# Designing a minibinder for a Plagiorchiida globin

The target is a globin domain-containing protein from Plagiorchiida.

Target sequence: MAVLTQGEVDSLLAELGPRLENLEEFGMSIYKELFTAHPEYIGLFSKLQGLTLDNVMQSDGIKYYGRTLATELKLLITNAANASELEAILAKSSKDHTTRNVTSAQFLSGEPVFIKYFNEVLTKDENKAAMEKLLKHVMPAIASKI

Starting binder sequence: QNFPFFGSSSSNTIIIILAEIIYYASQFIRALRKLLEKTKSEEDRKKIKEMIKKLEKFKKEVFAILMELSQ

Predicted complex (target, then binder):
């Protein structure tokens, strides 16, 4: 079962295109929302050691993590209408997290933050709903295997 | 390479490039679907549908390469 319809994916691509085409800025803005809600999570990122909310957004580390987050989100969104492809992405993402010092609960705490972020930046209600549906599927699926 | 929420620790540049290719193919397909909505000629609609089908196949092939290289 696909998480989104192709119509929902097309609608998200239309509205998020400018952000998806600026990966570093896009991912950094999401991490800013996360660290504002959870400043204690900054230290979980090896390239952000010793930084605080006051200086993390000027670091080279956040640029790196922003780009990688945005790339993965780009993949999830573009393939959300294909169940087997989405499942493959989720399995890889779960494997990547098993070698990190991130608990299932810490990972899942990002879900409401990501939903809040997209509710703030999207303007169309159907796109807010589609993005929330995608996040409510992918975040628990990854977390369950951590 | 630490990716606390998303991403692969084994390869980042090739994965990023392949993700970009998949993304832009998806945007081309979306643009073609919009063109199809505005196209009345049966012959032109058939050509547009053929282009979408070829791009979907290409996108699937690039995805397979991405997943193979991500292991």
């Amino acid at each position: 079962m696909a998480v989104l319809t192709q119509g929902e994916v097309d609608s998200l691509l239309a509205e998020l295109g400018p952000r998806l085409e600026n990966l570093e800025e896009f991912g950094m803005s999401i991490y800013k929302e996360l660290f504002t809600a959870h400043p204690e999570y900054i230290g979980l990122f090896s390239k952000l050691q010793g930084l605080t909310l006051d200086n993390v957004m000027q670091s080279d580390g956040i640029k790196y993590y922003g780009r990688t987050l945005a790339t993965e989100l780009k993949l999830l969104i573009t393939n959300a209408a294909n169940a087997s492809e989405l499942e493959a992405i989720l399995a890889k993402s779960s494997k990547d997290h098993t070698t990190r010092n991130v608990t299932s609960a810490q990972f899942l705490s990002g879900e409401p933050v990501f939903i809040k972020y997209f509710n703030e930046v999207l303007t169309k209600d159907e796109n807010k709903a589609a993005m929330e549906k995608l996040l409510k599927h992918v975040m628990p699926a990854i977390a369950s295997k951590i | 390479q630490n990716f606390p929420f998303f991403g692969s620790s084994s390869s980042n540049t090739i994965i990023i490039i392949l993700a970009e290719i998949i993304y832009y193919a998806s945007q081309f397909i979306r643009a073609l679907r919009k063109l199809l909505e505005k196209t009345k000629s049966e012959e032109d609609r058939k050509k547009i549908k053929e282009m979408i089908k070829k791009l979907e196949k290409f996108k699937k092939e690039v995805f397979a390469i991405l997943m193979e290289l991500s292991q």

All structures and binding outcomes here are computed, not measured.

## Variant 1

The starting binder, our first reference, receives lysine in place of Arg33 and leucine in place of Lys59. Arg33 packs on the target's Gln6 and forms a salt bridge with its Asp10; Lys59 only grazes the target.

With these replacements, the binder is predicted to underperform the reference. Neither new residue makes steady contact. The binder's Arg30 takes over the salt bridge, but its Tyr23 loses hydrogen bonds, which may contribute.

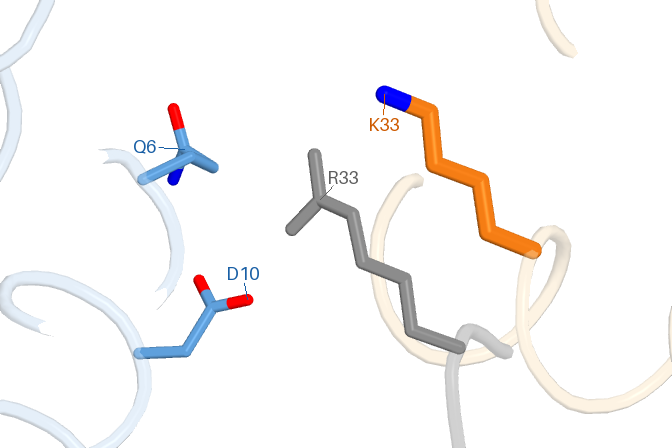
Lysine (orange) in place of Arg33 (gray), with the target's Gln6 and Asp10 (blue). Here and below, any dashes link polar atoms that lie close in one sampled model; the text follows the consensus of the predictions, so the two can differ.

## Variant 2

Leucine goes in place of Gln1, which brushes the target's Tyr64, and tryptophan in place of Ile16, which packs on the target's Arg67 and Thr71.

The variant is predicted to be about as good a binder as the reference, which stays. Leu1 makes little contact, while Trp16 trades the target's Thr71 for Tyr64, apparently an exchange with no net benefit.

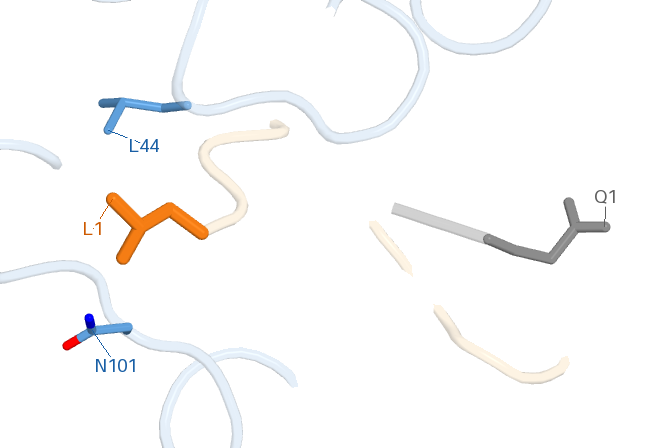
Leucine in place of Gln1, overlaid on the new pose, with target Leu44 and Asn101.

## Variant 3

This variant has tryptophan in place of Phe5 and leucine in place of Glu20. Phe5, in the binder's N-terminal loop, sits among the target's Leu34, Phe45, Phe107, Phe114 and Met139, its backbone hydrogen-bonded to His97. Glu20, in the first helix, forms a salt bridge with the target's Lys74.

This sequence is predicted to bind much more loosely. Trp5 still packs extensively but loses the His97 bond, and Leu20 cannot pair with a charge. Either loss could be responsible.

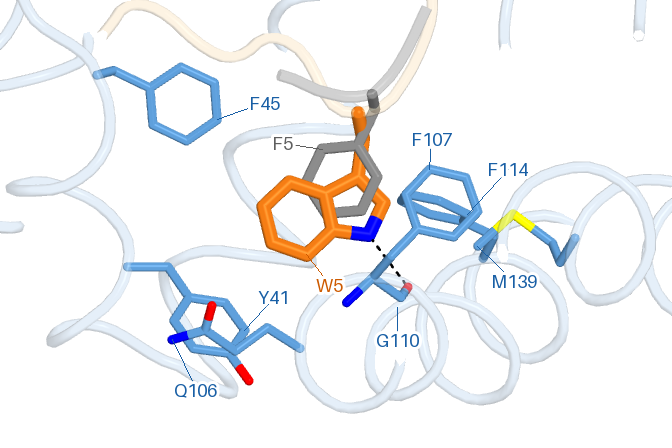
Tryptophan in place of Phe5, among target Phe45, Phe107, Phe114 and Met139.

## Variant 4

Phenylalanine goes in place of Tyr23 and alanine in place of Arg30, both in the first helix. Tyr23 packs on the target's Leu13, Leu20 and Lys74 and hydrogen-bonds to its Glu21 and Gly17 backbone. Arg30 rests on the target's Asp10 and Ala14.

For predicted binding, the pair is strongly detrimental. Phe23 keeps the packing but lacks the hydrogen-bonding hydroxyl, and Ala30 no longer reaches Ala14. Both changes probably loosen the helix's hold.

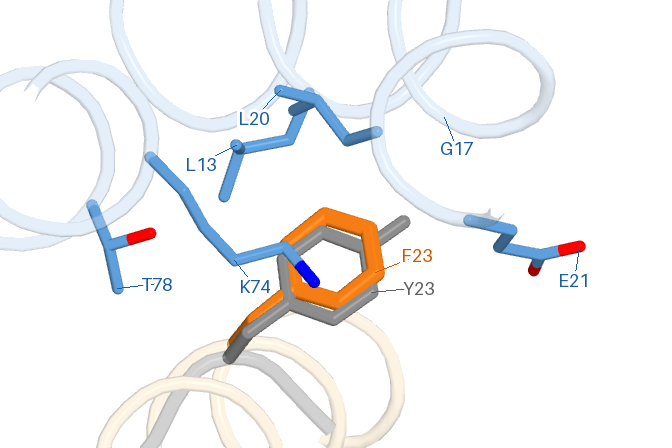
Phenylalanine in place of Tyr23, with target Leu13, Gly17, Glu21 and Lys74.

## Variant 5

Here methionine stands in place of the pocket-filling Phe5, and tryptophan in place of Gln27, which packs on the target's Leu13 and hydrogen-bonds to its backbone.

The computed outcome is a large loss of binding. Met5 packs only on the target's Phe114, and Trp27 adds contact with its Ala14 but loses the hydrogen bond. A flexible chain may substitute poorly for a flat ring in this aromatic pocket.

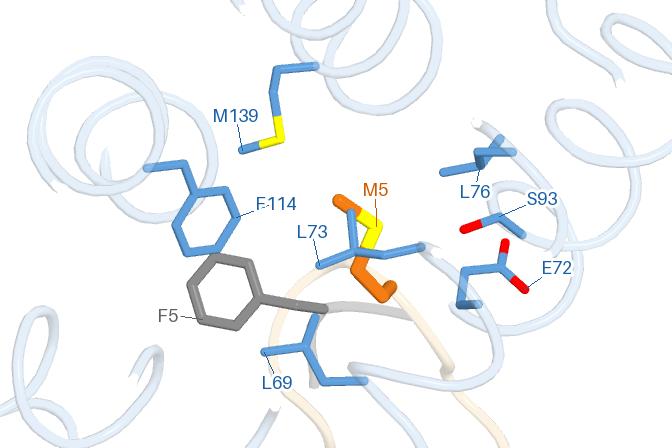
Methionine in place of Phe5, near target Leu69, Phe114 and Met139.

## Variant 6

Valine goes in place of Asn2, which packs and hydrogen-bonds with the target's Tyr65, and phenylalanine in place of Arg33, the partner of the target's Asp10.

So modified, the binder is expected to fall short of the reference. Val2 barely reaches the target and Phe33 makes no steady contact, suggesting that these hydrophobic groups offer nothing for the bonds they remove.

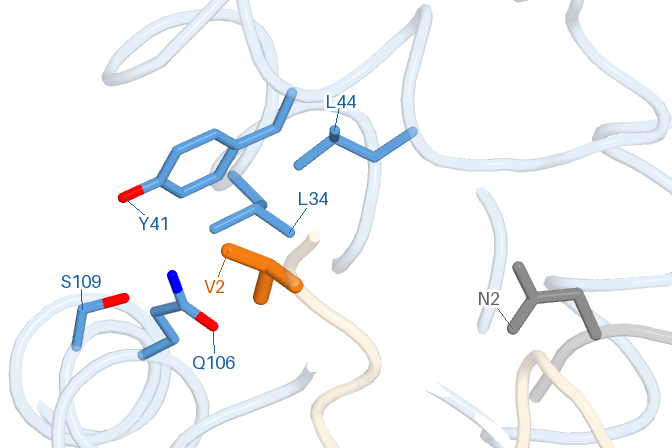
Valine in place of Asn2, overlaid on the new pose, with target Leu34, Tyr41 and Leu44.

## Variant 7

Lysine goes in place of Glu20, the partner of the target's Lys74, and arginine in place of Lys60, which skims the target's Glu85.

The variant is modelled as a worse binder than the reference. Arg60 remains marginal, while Lys20 loses the salt bridge and puts like charges close together, the likelier cause.

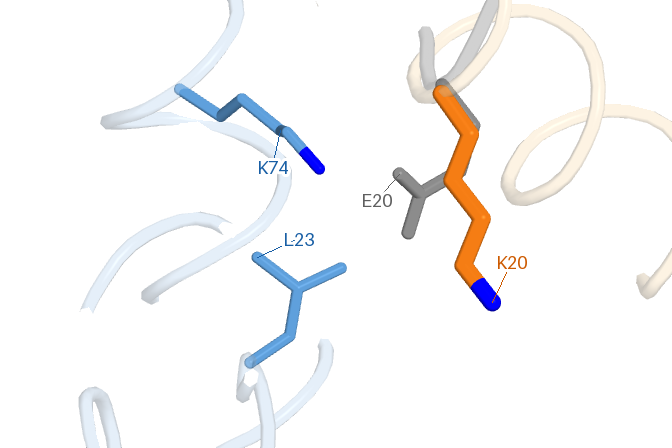
Lysine in place of Glu20, with target Leu23 and Lys74.

## Variant 8

This variant has threonine in place of Phe5 and histidine in place of Phe63. Phe5 fills the aromatic pocket; Phe63, in the second helix, packs on the target's Asn79, Glu85, Ala88 and Ile89.

The sequence is predicted to bind far more loosely, and no reliable pose emerges. New contacts are therefore unknown, though making two hydrophobic anchors more polar is a plausible cause.

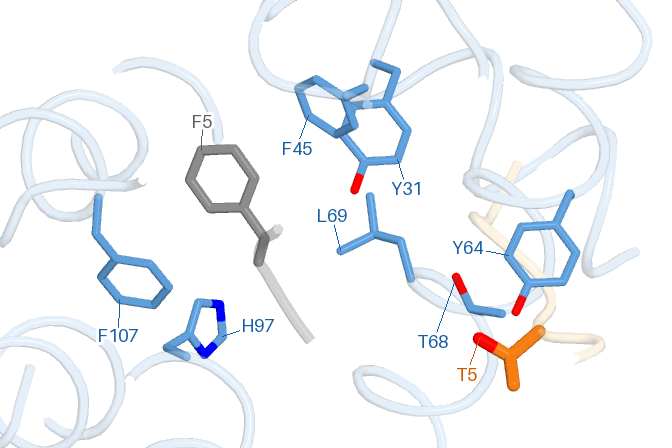
Threonine in place of Phe5, laid onto the earlier pose, with target Tyr31, Phe45 and Phe107.

## Variant 9

Methionine goes in place of Asn12, a loop residue grazing the target's Tyr64, and glutamate in place of Leu66, which packs on the target's Leu75.

These replacements are detrimental to predicted binding. The pose shifts: Met12 meets the target's Thr68, Thr71 and Glu72, and Glu66 pairs with its Arg67. These gains apparently fail to offset the binder's lost contacts with Leu75, Lys74 and Leu13 on the target.

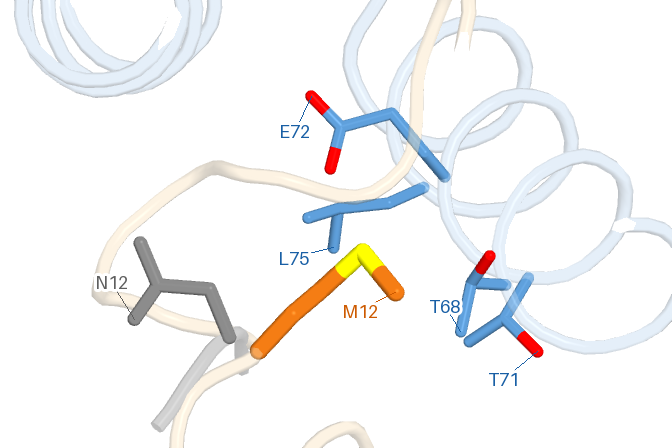
Methionine in place of Asn12, overlaid on the new pose, with target Thr68, Thr71 and Glu72.

## Variant 10

Leucine goes in place of Phe5, in the aromatic pocket, and tyrosine in place of Glu20, opposite the target's Lys74.

The predicted outcome is a large loss of binding, with no trustworthy pose. Giving up both the pocket ring and the salt bridge may explain it, but their shares cannot be separated.

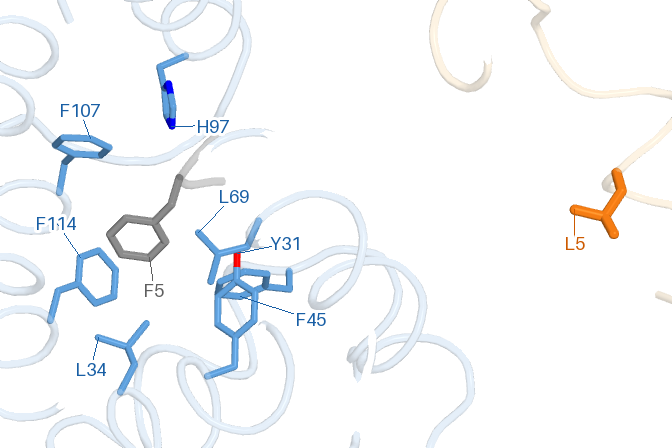
Leucine in place of Phe5, laid onto the earlier pose, with target Leu34, Phe45 and Phe107.

## Variant 11

Here arginine stands in place of Phe6 and tyrosine in place of Phe63. Phe6 packs on the target's Leu69, Glu72, Leu73, Leu76, Met139 and Ile142; Phe63 lies against its Ala88 and Ile89.

With this pair, the binder is predicted to underperform the reference badly, and its placement is uncertain. Burying a charge among mostly hydrophobic side chains is probably costly, although Tyr63 may contribute.

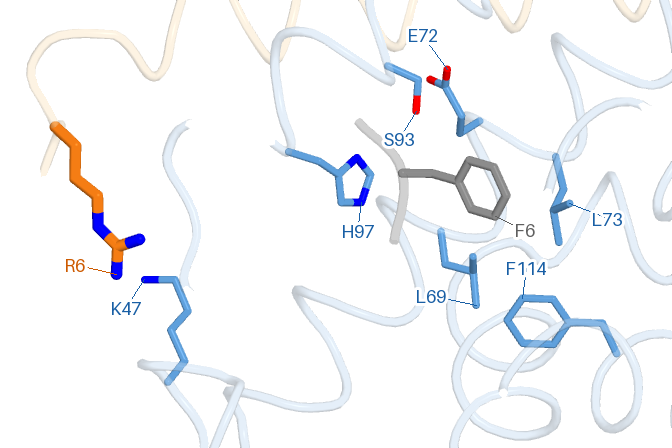
Arginine in place of Phe6, laid onto the earlier pose, with target Leu69, Glu72 and Leu73.

## Variant 12

Tryptophan goes in place of Phe6, in the leucine-lined pocket, and methionine in place of Phe63, on the patch around the target's Ala88.

The variant is predicted to be a worse binder. Trp6 moves to the target's Tyr31, Phe45, Phe107 and Phe114, suggesting that it fits the original pocket poorly. Met63 retains only the target's Glu85 and Ile89.

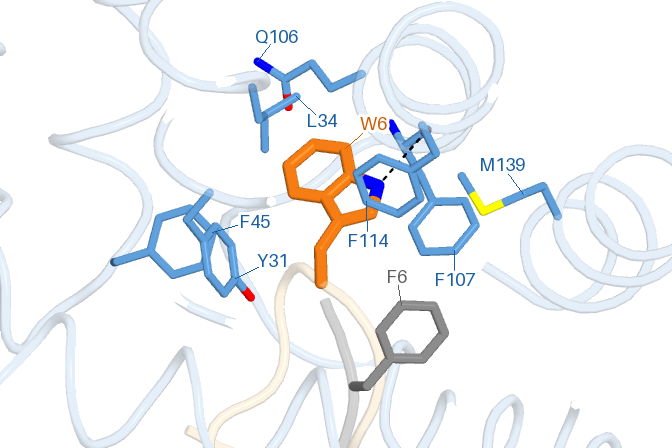
Tryptophan in place of Phe6, overlaid on the new pose, with target Tyr31, Phe45, Phe107 and Phe114.

## Variant 13

Valine goes in place of Phe5, in the aromatic pocket, and tryptophan in place of Arg30, beside the target's Asp10 and Ala14.

This sequence is expected to bind much more loosely. Val5 loses the target's Leu34, Phe45 and His97, probably because it is too short, and Trp30 loses Ala14.

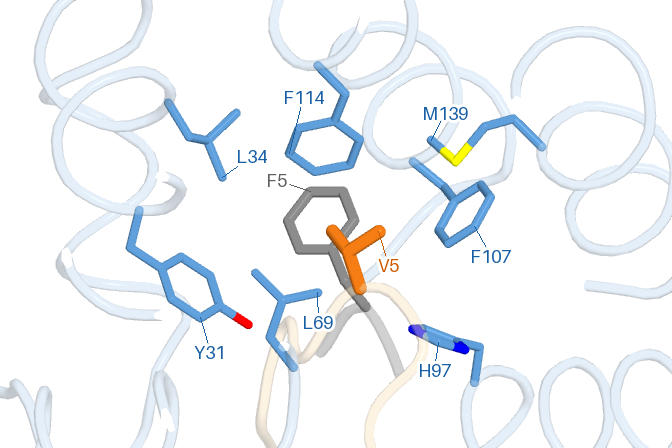
Valine in place of Phe5, with target Leu34, His97, Phe107 and Phe114.

## Variant 14

This variant has methionine in place of the pocket residue Phe5 and isoleucine in place of Ser26, which brushes the target's Leu13 and Thr78.

For modelled binding, the combination is detrimental. Ile26 packs on Thr78, but Met5 keeps only the target's Phe107 and the backbone bond to its His97. As in variant 5, methionine seems to fill the pocket incompletely.

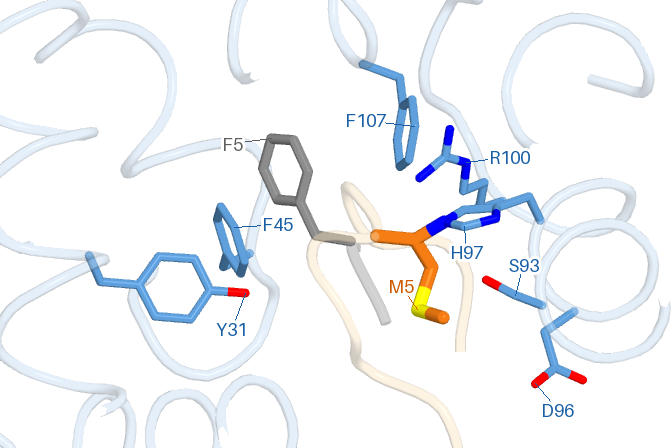
Methionine in place of Phe5, with target Phe45, His97 and Phe107.

## Variant 15

Phenylalanine goes in place of Ser11, in the loop, and tyrosine in place of Ile15, in the first helix. Neither old residue contacts the target steadily.

The predicted outcome is a gain in binding, and this variant becomes the reference. Phe11 packs on the target's Tyr64, Arg67, Thr68 and Thr71. Tyr15 packs on its Thr71, Glu72 and Leu75 and hydrogen-bonds to Glu72. The binder's Ser9 also bonds to the target's Asp96. The rings probably help by covering more of the target helix without sacrificing an anchor.

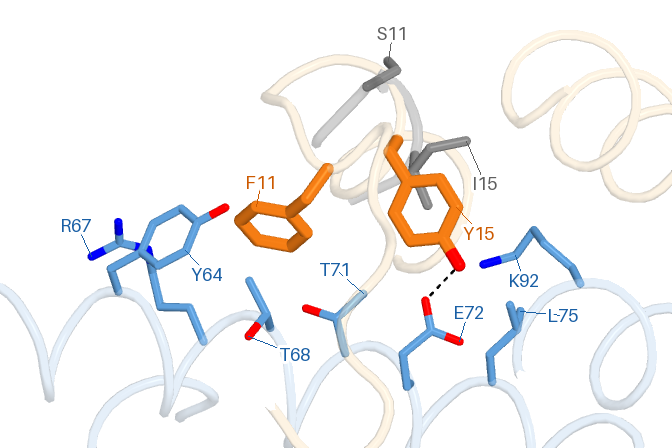
Phenylalanine in place of Ser11 and tyrosine in place of Ile15, with target Tyr64, Arg67, Thr71, Glu72 and Leu75.

## Variant 16

Leucine goes in place of Phe11, which covers the target's Tyr64 and its neighbors, and valine in place of Ile22, which grazes the target's Leu75, Thr78 and Asn79.

With these replacements, the binder is predicted to trail the reference. Val22 remains marginal, whereas Leu11 makes no steady contact and the binder's Ser9 releases the target's Asp96. Losing the ring is the likelier cause.

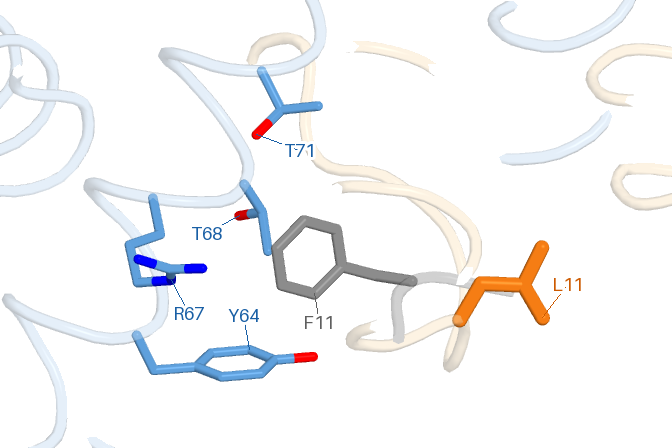
Leucine in place of Phe11, with target Tyr64, Arg67, Thr68 and Thr71.

## Variant 17

Aspartate goes in place of Gln1 and glutamate in place of Ile16. In the current reference, Gln1 makes a backbone hydrogen bond with the target's Ser46, and Ile16 only skims its Leu23 and Thr71.

The variant is predicted to be a better binder and becomes the reference. Asp1 hydrogen-bonds to the target's Ser46 and Tyr65 and packs on its Lys47. Glu16 packs on the target's Leu23 and forms a salt bridge with its Arg67. Both acids lie beside positive side chains, so charge complementarity is a likely reason, though neither is tested alone.

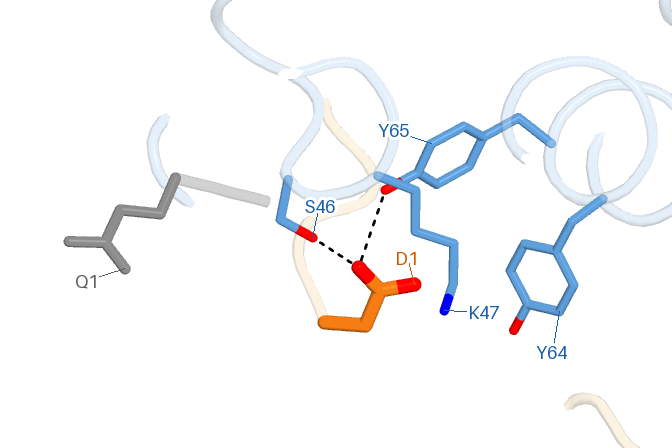
Aspartate in place of Gln1, overlaid on the new pose, with target Ser46, Lys47 and Tyr65.

## Variant 18

Here valine stands in place of Gly7, whose backbone hydrogen-bonds to the target's Arg100, and phenylalanine in place of Lys60, which brushes the target's Glu85.

This sequence is predicted to bind more loosely. Phe60 packs on Glu85, but Val7 makes only glancing contacts, and the binder's Gly7 and Ser9 bonds to Arg100 disappear. The loop may need glycine's conformational freedom.

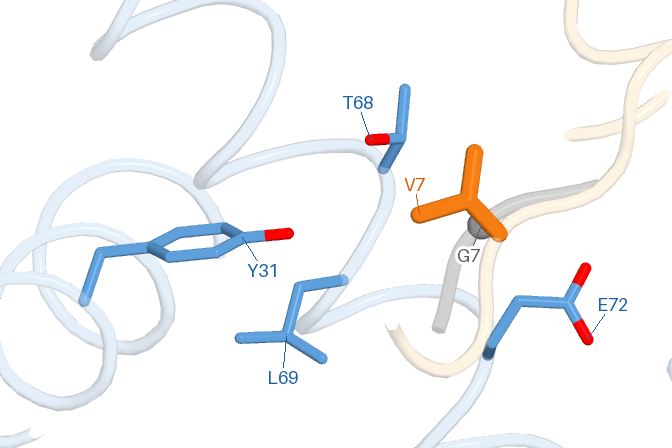
Valine in place of Gly7, with target Tyr31, Thr68, Leu69 and Glu72.

## Variant 19

Isoleucine goes in place of Phe11, which lies across the target's Tyr64, Arg67, Thr68 and Thr71, and tyrosine in place of Arg30, which touches its Asp10 and Ala14.

For predicted binding, the pair is detrimental. Tyr30 keeps only Asp10. Ile11, like leucine before it, makes no steady contact, and the loop loses bonds to the target's Asp96 and Arg100. Hydrophobicity alone seems insufficient at position 11.

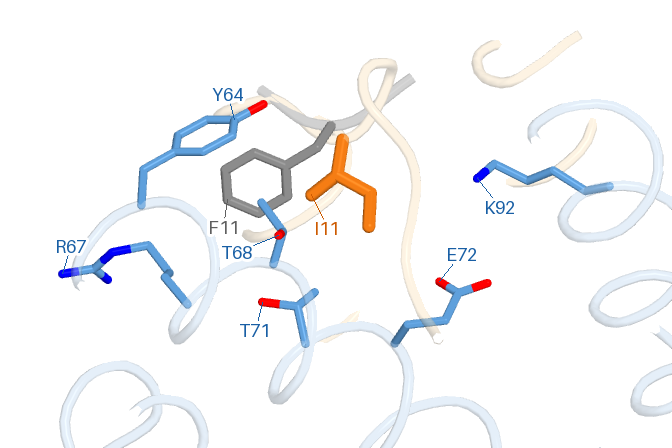
Isoleucine in place of Phe11, with target Tyr64, Arg67, Thr68 and Thr71.

## What the target wants

The best design is variant 17, which carries Asp1, Phe11, Tyr15 and Glu16. It has a confidently modelled interface and is predicted to bind far better than the starting binder.

Final binder sequence: DNFPFFGSSSFNTIYEILAEIIYYASQFIRALRKLLEKTKSEEDRKKIKEMIKKLEKFKKEVFAILMELSQ

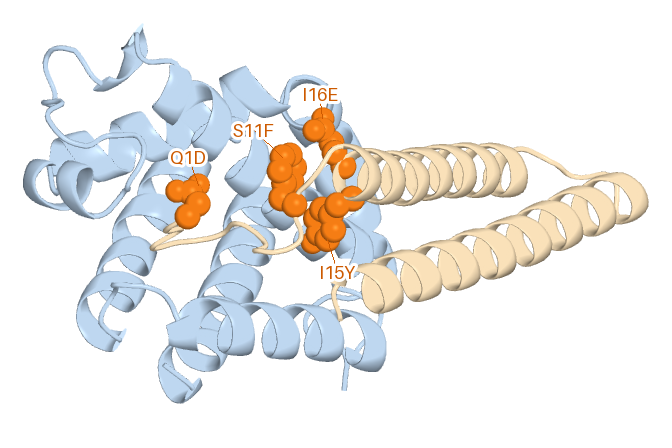
The final complex, with the target pale blue, the binder pale orange and the replaced side chains as orange spheres.

The predictions favor a binder loop that places Phe5 and Phe6 in the target's hydrophobic pockets, followed by glycine at position 7. They favor aromatic rings at binder positions 11 and 15, against the target helix running from Tyr64 to Leu75, and acids at positions 1, 16 and 20, beside the target's Lys47, Arg67 and Lys74. The binder's Tyr23 and Gln27 supply hydrogen bonds, its Arg30 and Arg33 meet the target's Asp10, and its Phe63 and Leu66 add hydrophobic packing.

Because replacements come in pairs, individual assignments remain inferences. Taken together, the predictions argue against resizing the pocket phenylalanines, putting polar or charged groups at hydrophobic anchors, using aliphatic side chains at position 11, or giving up established salt bridges and hydrogen bonds. They favor adding complementary contacts at positions where the binder's side chains do little.